Editing a minibinder against an X2-like carbohydrate binding domain

The target was an X2-like carbohydrate binding domain-containing protein from Niameybacter massiliensis, possibly just one domain of it. The site took in a loop running from N44 to N48, a helical patch bearing T61, Y62, E64 and T65, and the loop residues R15, K41, L66 and E67.

Target sequence: MDNTVIPTIQATFTRNAPEDVAFTVDQKDGAKLKTINVNGKKINKTGNYVTSEESVKFESTYLETLESGHNMIEFVMDDGSKSNVEITIKE

Starting binder, 79 residues: SVLLLDKKLAVIEAIKEELVREMKRLMRIVSRKYKNDPKTRLKYRQYIQGFFEPMFSVVEAAEEEVEAKKAAAAKKKSQ

Here is the predicted structure of the unmutated complex.
């Protein structure tokens, strides 16, 4: 069964060179960001990410709490649409 | 009044900023203390995050309530 292949936007976070990681999430002309799920769990905005009309930036202090390896992030918009990105945490 | 609601939002924002600052201060202490022990460092960072997350949830819920009251007041005023 080949249902593990996903064309997903990817980014890398390196523990020895921690930096904020941003993704494009356009809220200007349509649906607004409602929820962010990380590895299937909703996260709060405060302390974890900052939003703008066109982006979501994850703070490095939040990213430092994630396990090494692949972490799946789901953006849920208020119209019910969803998109996924992946952050890989490297040692 | 809308002025009172705006004052409540300012207080809520100050609380959020203080909580985030305190969380980051504790994480910095852990990073220094366990700089040569990455497994322990990650564990304590996760503990610190887990301690603050319920407080962030409460503060965000309070903010949502005040924003809803402000929106309702604006709608009533425009009628």
């Amino acid at each position: 069964m080949d249902n593990t292949v996903i064309p997903t936007i990817q980014a890398t976070f390196t523990r020895n060179a921690p930096e904020d990681v941003a993704f494009t999430v356009d809220q200007k002309d349509g649906a607004k960001l409602k929820t962010i799920n990380v590895n299937g769990k909703k996260i709060n905005k405060t302390g974890n990410y900052v939003t703008s009309e066109e982006s979501v930036k994850f703070e490095s202090t939040y990213l430092e709490t994630l396990e090494s390896g692949h972490n799946m992030i789901e953006f849920v918009m208020d119209d019910g649409s969803k998109s996924n990105v992946e952050i890989t945490i490297k040692e | 009044s809308v002025l009172l609601l705006d004052k409540k939002l300012a207080v809520i924002e100050a609380i959020k900023e203080e909580l985030v600052r305190e969380m980051k201060r504790l994480m910095r202490i852990v990073s220094r203390k366990y700089k040569n022990d990455p497994k322990t460092r990650l564990k304590y960072r996760q503990y610190i995050q887990g301690f603050f997350e319920p407080m962030f949830s409460v503060v965000e819920a309070a903010e949502e309530e005040v924003e809803a009251k402000k929106a309702a007041a604006a709608k009533k005023k425009s009628q």

No affinity was measured, and every structure and outcome here is a computed prediction. The binder met the target with two helices, the first carrying K16 and K24 and the second running through L42 to E60. All edits were to the binder, and each mutant was compared with the parent, meaning the best design up to that point.

The first mutant was Q49E, in the second helix, where the glutamine lay against target Y62 and T65 and hydrogen-bonded to T65. The edit was predicted to destabilize the complex. The glutamate kept only its packing on T65, and binder E53 lost a hydrogen bond to target N48. A carboxylate cannot donate hydrogen bonds as an amide does, which may explain the loss.

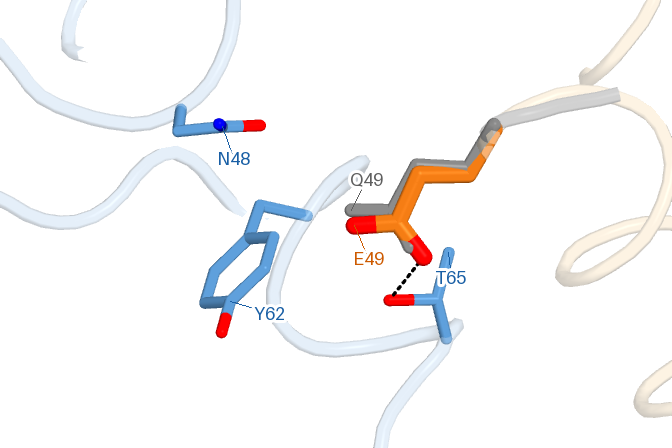
Q49E beside target N48, Y62 and T65, with the old side chain gray, the new one orange and target residues blue. Each close-up shows one of several predicted models, with close polar atoms joined by dashes; the discussion ignores those that don't recur across predictions.

K16T and M27N came together in the first helix. K16 had rested on target T46, while M27 only grazed target T61 and T65. The prediction was a much less stable complex. The asparagine packed on T61, but the threonine hardly reached T46, and binder Q49 traded its hold on Y62 and its hydrogen bond to T65 for a bond to target N48. Shortening residue 16 may have hurt, though the edits cannot be separated.

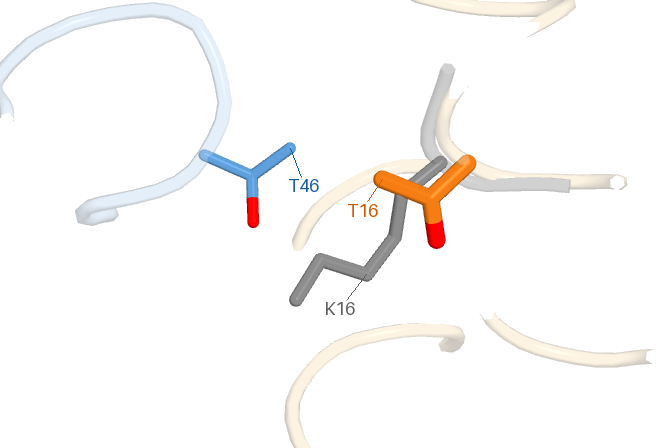
K16T and target T46.

The next mutant combined K16L, again replacing the lysine on target T46, with M23S, at a first-helix methionine that brushed target G47. This pair was predicted to destabilize the complex severely. No reliable binding arrangement emerged, so there were no new contacts to explain the result.

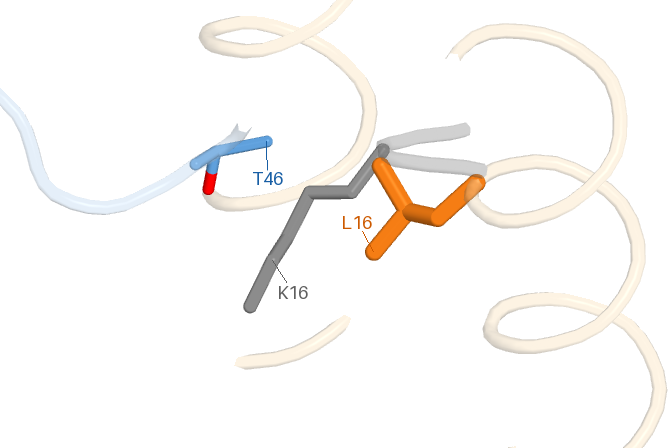
K16L and target T46.

M27K alone changed the methionine at the fringe of target T61 and T65. It was predicted to stabilize the complex and became the parent. The lysine hydrogen-bonded to the T61 backbone, probably because its long, amine-tipped side chain could reach a carbonyl that methionine had no way to satisfy. Binder Q49 shifted its hydrogen bond from target T65 to N48, and binder E60 gained one to target N44 as binder E53 lost one there.

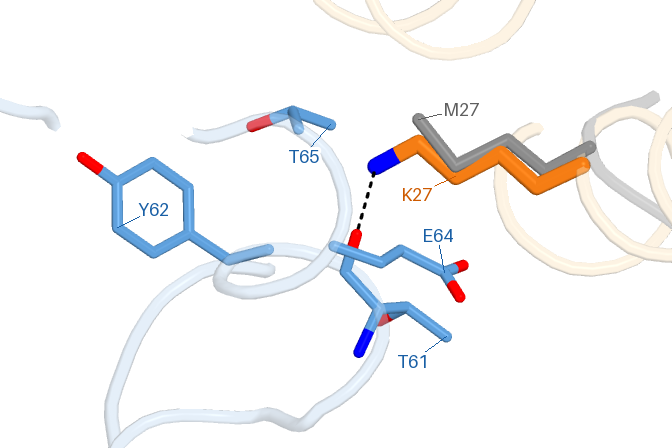
M27K with target T61, Y62, E64 and T65.

V20M was paired with E60Q. In the first helix, V20 sat against target T46 and G47; in the second, E60 hydrogen-bonded to target N44, T46 and the backbone of K45 and T46. A large destabilization was predicted, and the binder could not be placed with confidence. Methionine might have crowded the loop, or the amide might have been a poorer partner for its backbone than the carboxylate.

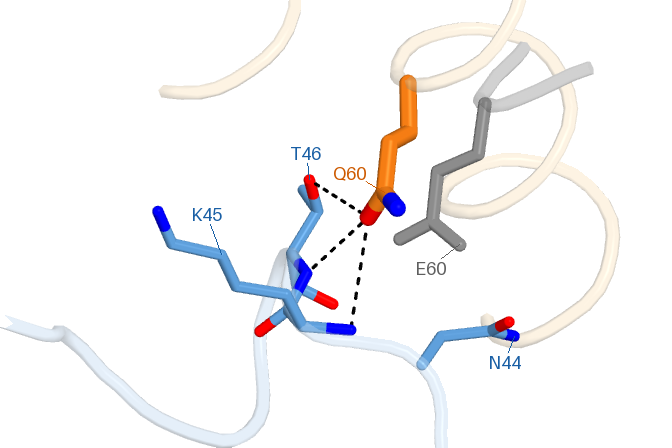
E60Q with target N44, K45 and T46.

R45E and Q49Y altered an arginine salt-bridged to target E64 and the glutamine then bonded to target N48 and lying on T65. Together they were predicted to destabilize the complex strongly. The tyrosine kept the N48 bond and spread across N48, Y62 and T65, but the new glutamate sat close to E64. Repulsion between the two acids is the likeliest cause, although the tyrosine may share the blame.

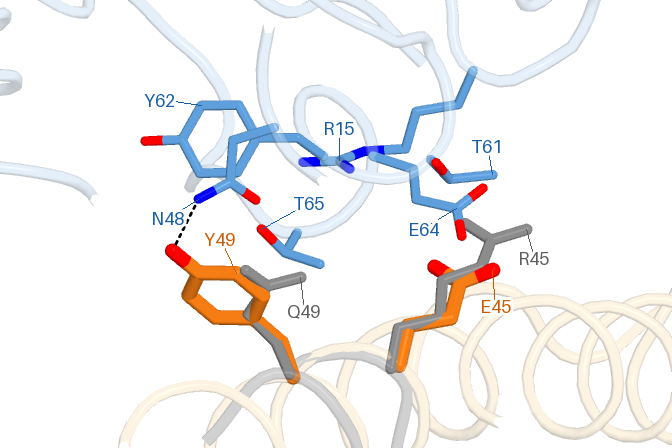
Q49Y and R45E with target R15, N48, T61, Y62, E64 and T65.

Another second-helix pair was E53R and E60D. E53 was then only skimming target K41 and N44, while E60 gripped the target's N44 to T46 stretch. The complex was predicted to be far less stable. The aspartate preserved the hydrogen bonds and the arginine scarcely met N44. Binder K27 gained a salt bridge to target E64, but binder V20, L42 and Q46 lost contacts with target G47, T65 and E67, respectively. Perhaps the shorter acid pulled the binder askew, or the arginine was unwelcome near K41.

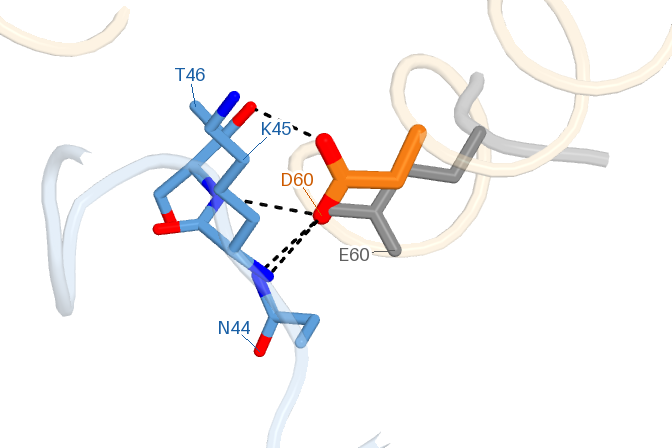
E60D with target N44, K45 and T46.

R41H, at a second-helix arginine in marginal contact with target N16, was combined with Q49E, which removed the amide touching target N48 and T65. This mutant was predicted to destabilize the complex substantially. The binder docked differently, with the histidine on target T65 and the glutamate against target N44 and bonded to N48. Q49E had already fared poorly alone, so it plausibly contributed.

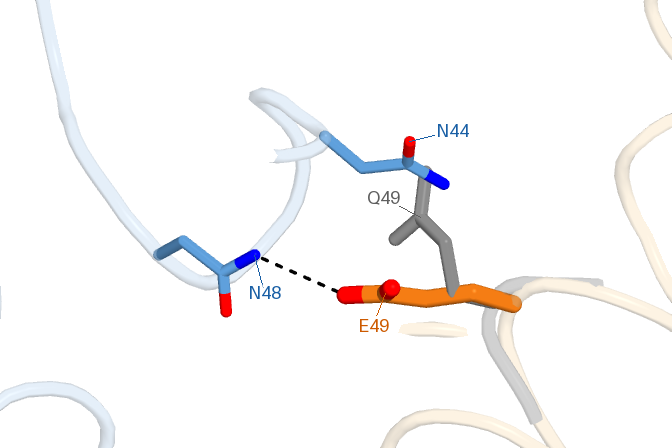
Q49E with target N44 and N48, the old binder laid onto the new pose.

M23R and Y44G replaced the methionine brushing target G47 and a second-helix tyrosine with no consistent target contact. The pair was predicted to stabilize the complex, and both edits passed into the new parent. The arginine hydrogen-bonded to the G47 backbone and to target N48, while the glycine made no lasting contact. Binder K24 let go of target E59 and T61, and binder E60 lost its bond to target N44. A long hydrogen-bond donor seems well suited to this polar loop, but the arginine was never tested alone.

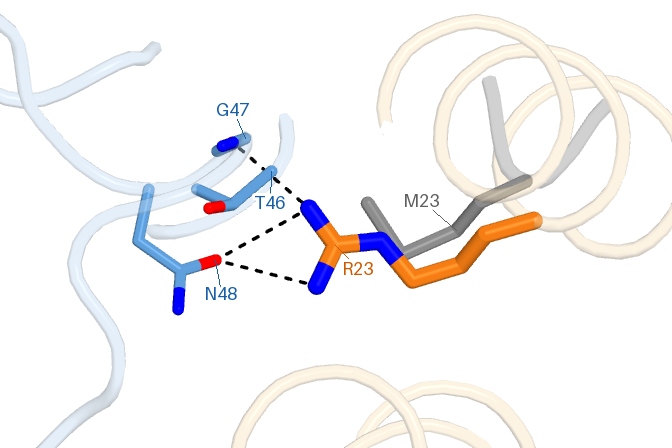
M23R with target T46, G47 and N48.

Next came L42N and E60Y, exchanging the leucine on target T65 and the glutamate bonded to target K45 and T46. The predicted destabilization was severe, and no dependable pose was found. Losing either the nonpolar contact or the carboxylate could account for it.

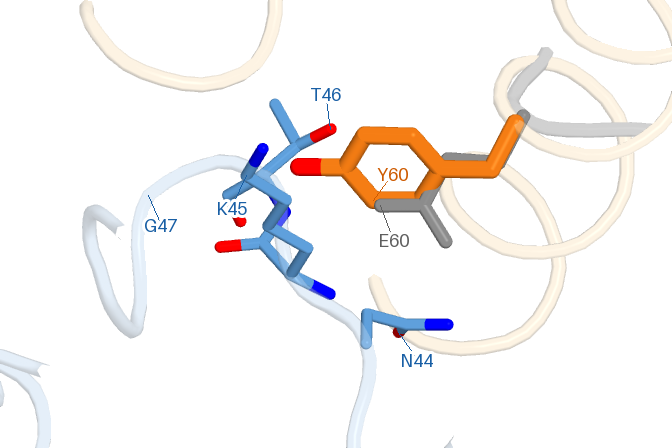
E60Y with target N44, K45, T46 and G47, the mutant laid onto the parent's pose.

K16A trimmed the lysine lying on target T46. On its own, this was predicted to destabilize the complex greatly. Alanine hardly touched T46, and binder E53 gave up the salt bridge it had by then formed with target K41, bonding to target N44 instead. With threonine and leucine also appearing in poor mutants, the lysine's reach, and possibly its charge, seemed to matter.

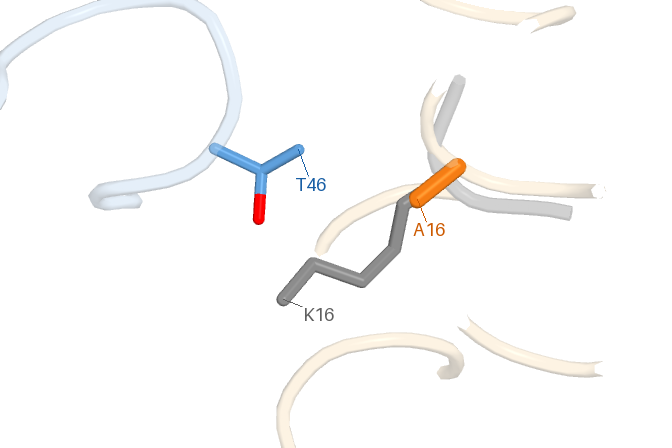
K16A and target T46.

E17Q neutralized the neighboring glutamate, which had no regular partner on the target. Predicted stability was essentially unchanged, and the parent was retained. The glutamine also stayed clear of the target, presumably leaving its charge of little consequence.

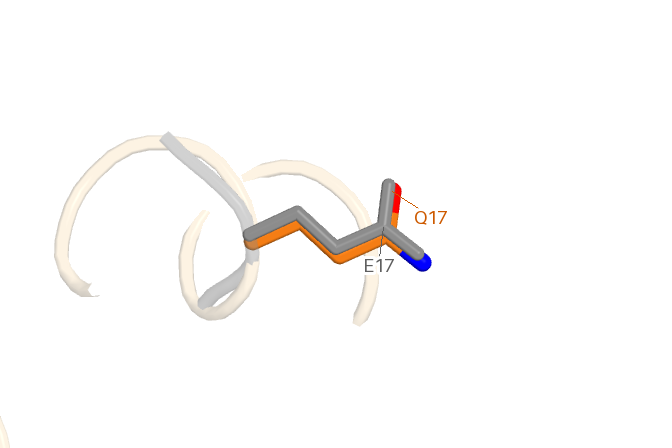
E17Q, with no target residue near enough to draw.

R45L and F56I were made together in the second helix. By now R45 lay against target E64 without a salt bridge, and F56 covered target N44 and T46. The mutant was predicted to stabilize the complex and took over as parent. Leucine and isoleucine touched the same residues as their predecessors, so the contacts do not explain the gain or assign it to either edit. Residue 45 apparently did not need a positive charge.

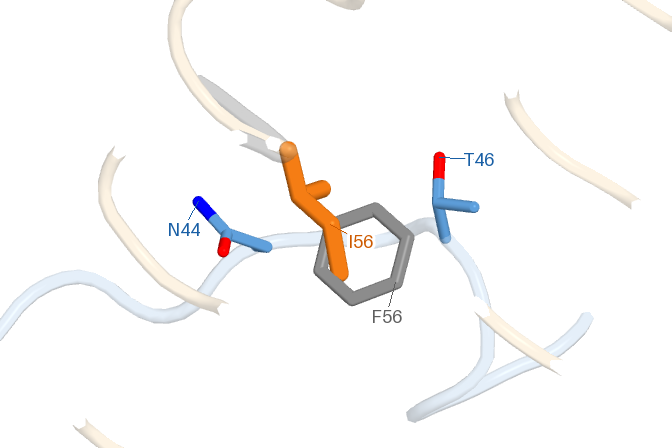
F56I with target N44 and T46.

L42Y enlarged the leucine that now rested on target T65 and E67. A much less stable complex was predicted. Yet the tyrosine touched more of the target, adding R15 and L66 and hydrogen-bonding to the E67 backbone, while binder R23 gained a bond to the target T46 backbone. Binder Q46, however, lost its bond to E67. The ring may have been too bulky, gaining contacts at its neighbor's expense.

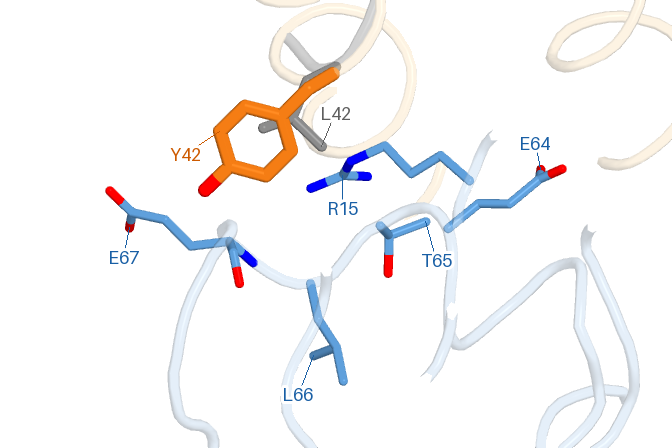
L42Y with target R15, E64, T65, L66 and E67.

Q46D was combined with E53L. The second-helix Q46 had packed on target T65 and hydrogen-bonded to its backbone and to target E67, and E53 held the salt bridge to target K41. These edits were predicted to destabilize the complex heavily, leaving no trustworthy pose. An acid near E67 and a leucine unable to pair with K41 are both plausible causes.

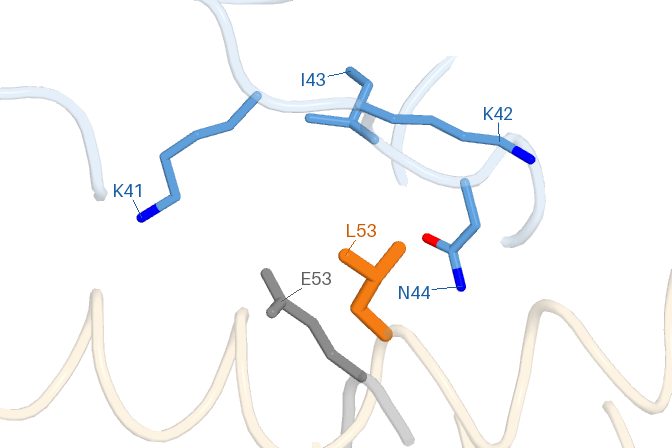
E53L with target K41, K42, I43 and N44.

Q46L and E53K changed the same partners of target T65, E67 and K41. The predicted result was a large destabilization. Leucine still lay on T65 but could form no side-chain hydrogen bonds, and the lysine only grazed target K42 and N44. Binder L42 also slipped off E67. Losing polar partners in both places probably mattered, though neither edit was isolated.

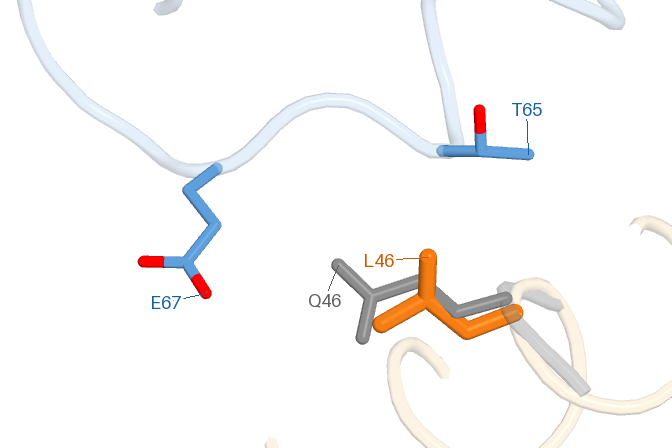
Q46L with target T65 and E67.

The best design was therefore the one carrying M27K, M23R, Y44G, R45L and F56I. It was predicted to form a far more stable complex than the starting binder, with a confidently modelled interface.

Final sequence: SVLLLDKKLAVIEAIKEELVRERKRLKRIVSRKYKNDPKTRLKGLQYIQGFFEPMISVVEAAEEEVEAKKAAAAKKKSQ

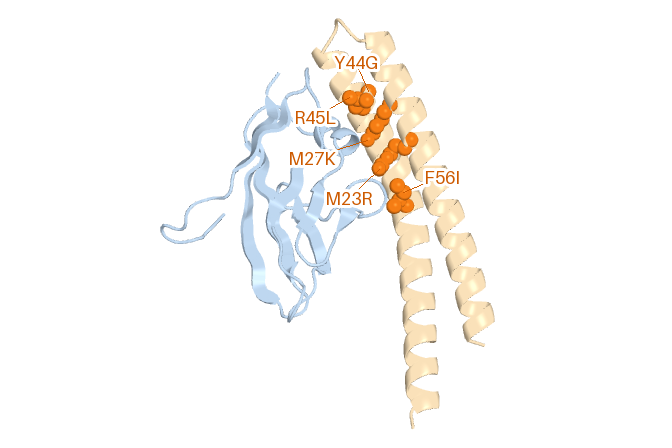
The whole final complex, with the target pale blue, the binder pale orange and side chains that differ from the start as orange spheres.

The predictions favor a binder that holds both the target's N44 to N48 loop and its T61 to E67 stretch. On the loop, they favor binder K16, V20 and I56 packed around T46, the E60 carboxylate bonded to the backbone, R23 donating hydrogen bonds to G47 and N48, S57 bonded to N44, and E53 paired with nearby target K41. On the other stretch, they favor binder K27 reaching the T61 backbone, leucines at 42 and 45, and neutral amides at 46 and 49, the first linking target T65 with E67 and the second T65 with N48.

Single edits argue against an alanine at binder position 16, a bulky ring at 42 and a glutamate at 49. Paired edits suggest, less firmly, avoiding acids at 45 and 46, which face target E64 and E67, and leaving the glutamates at 53 and 60 alone.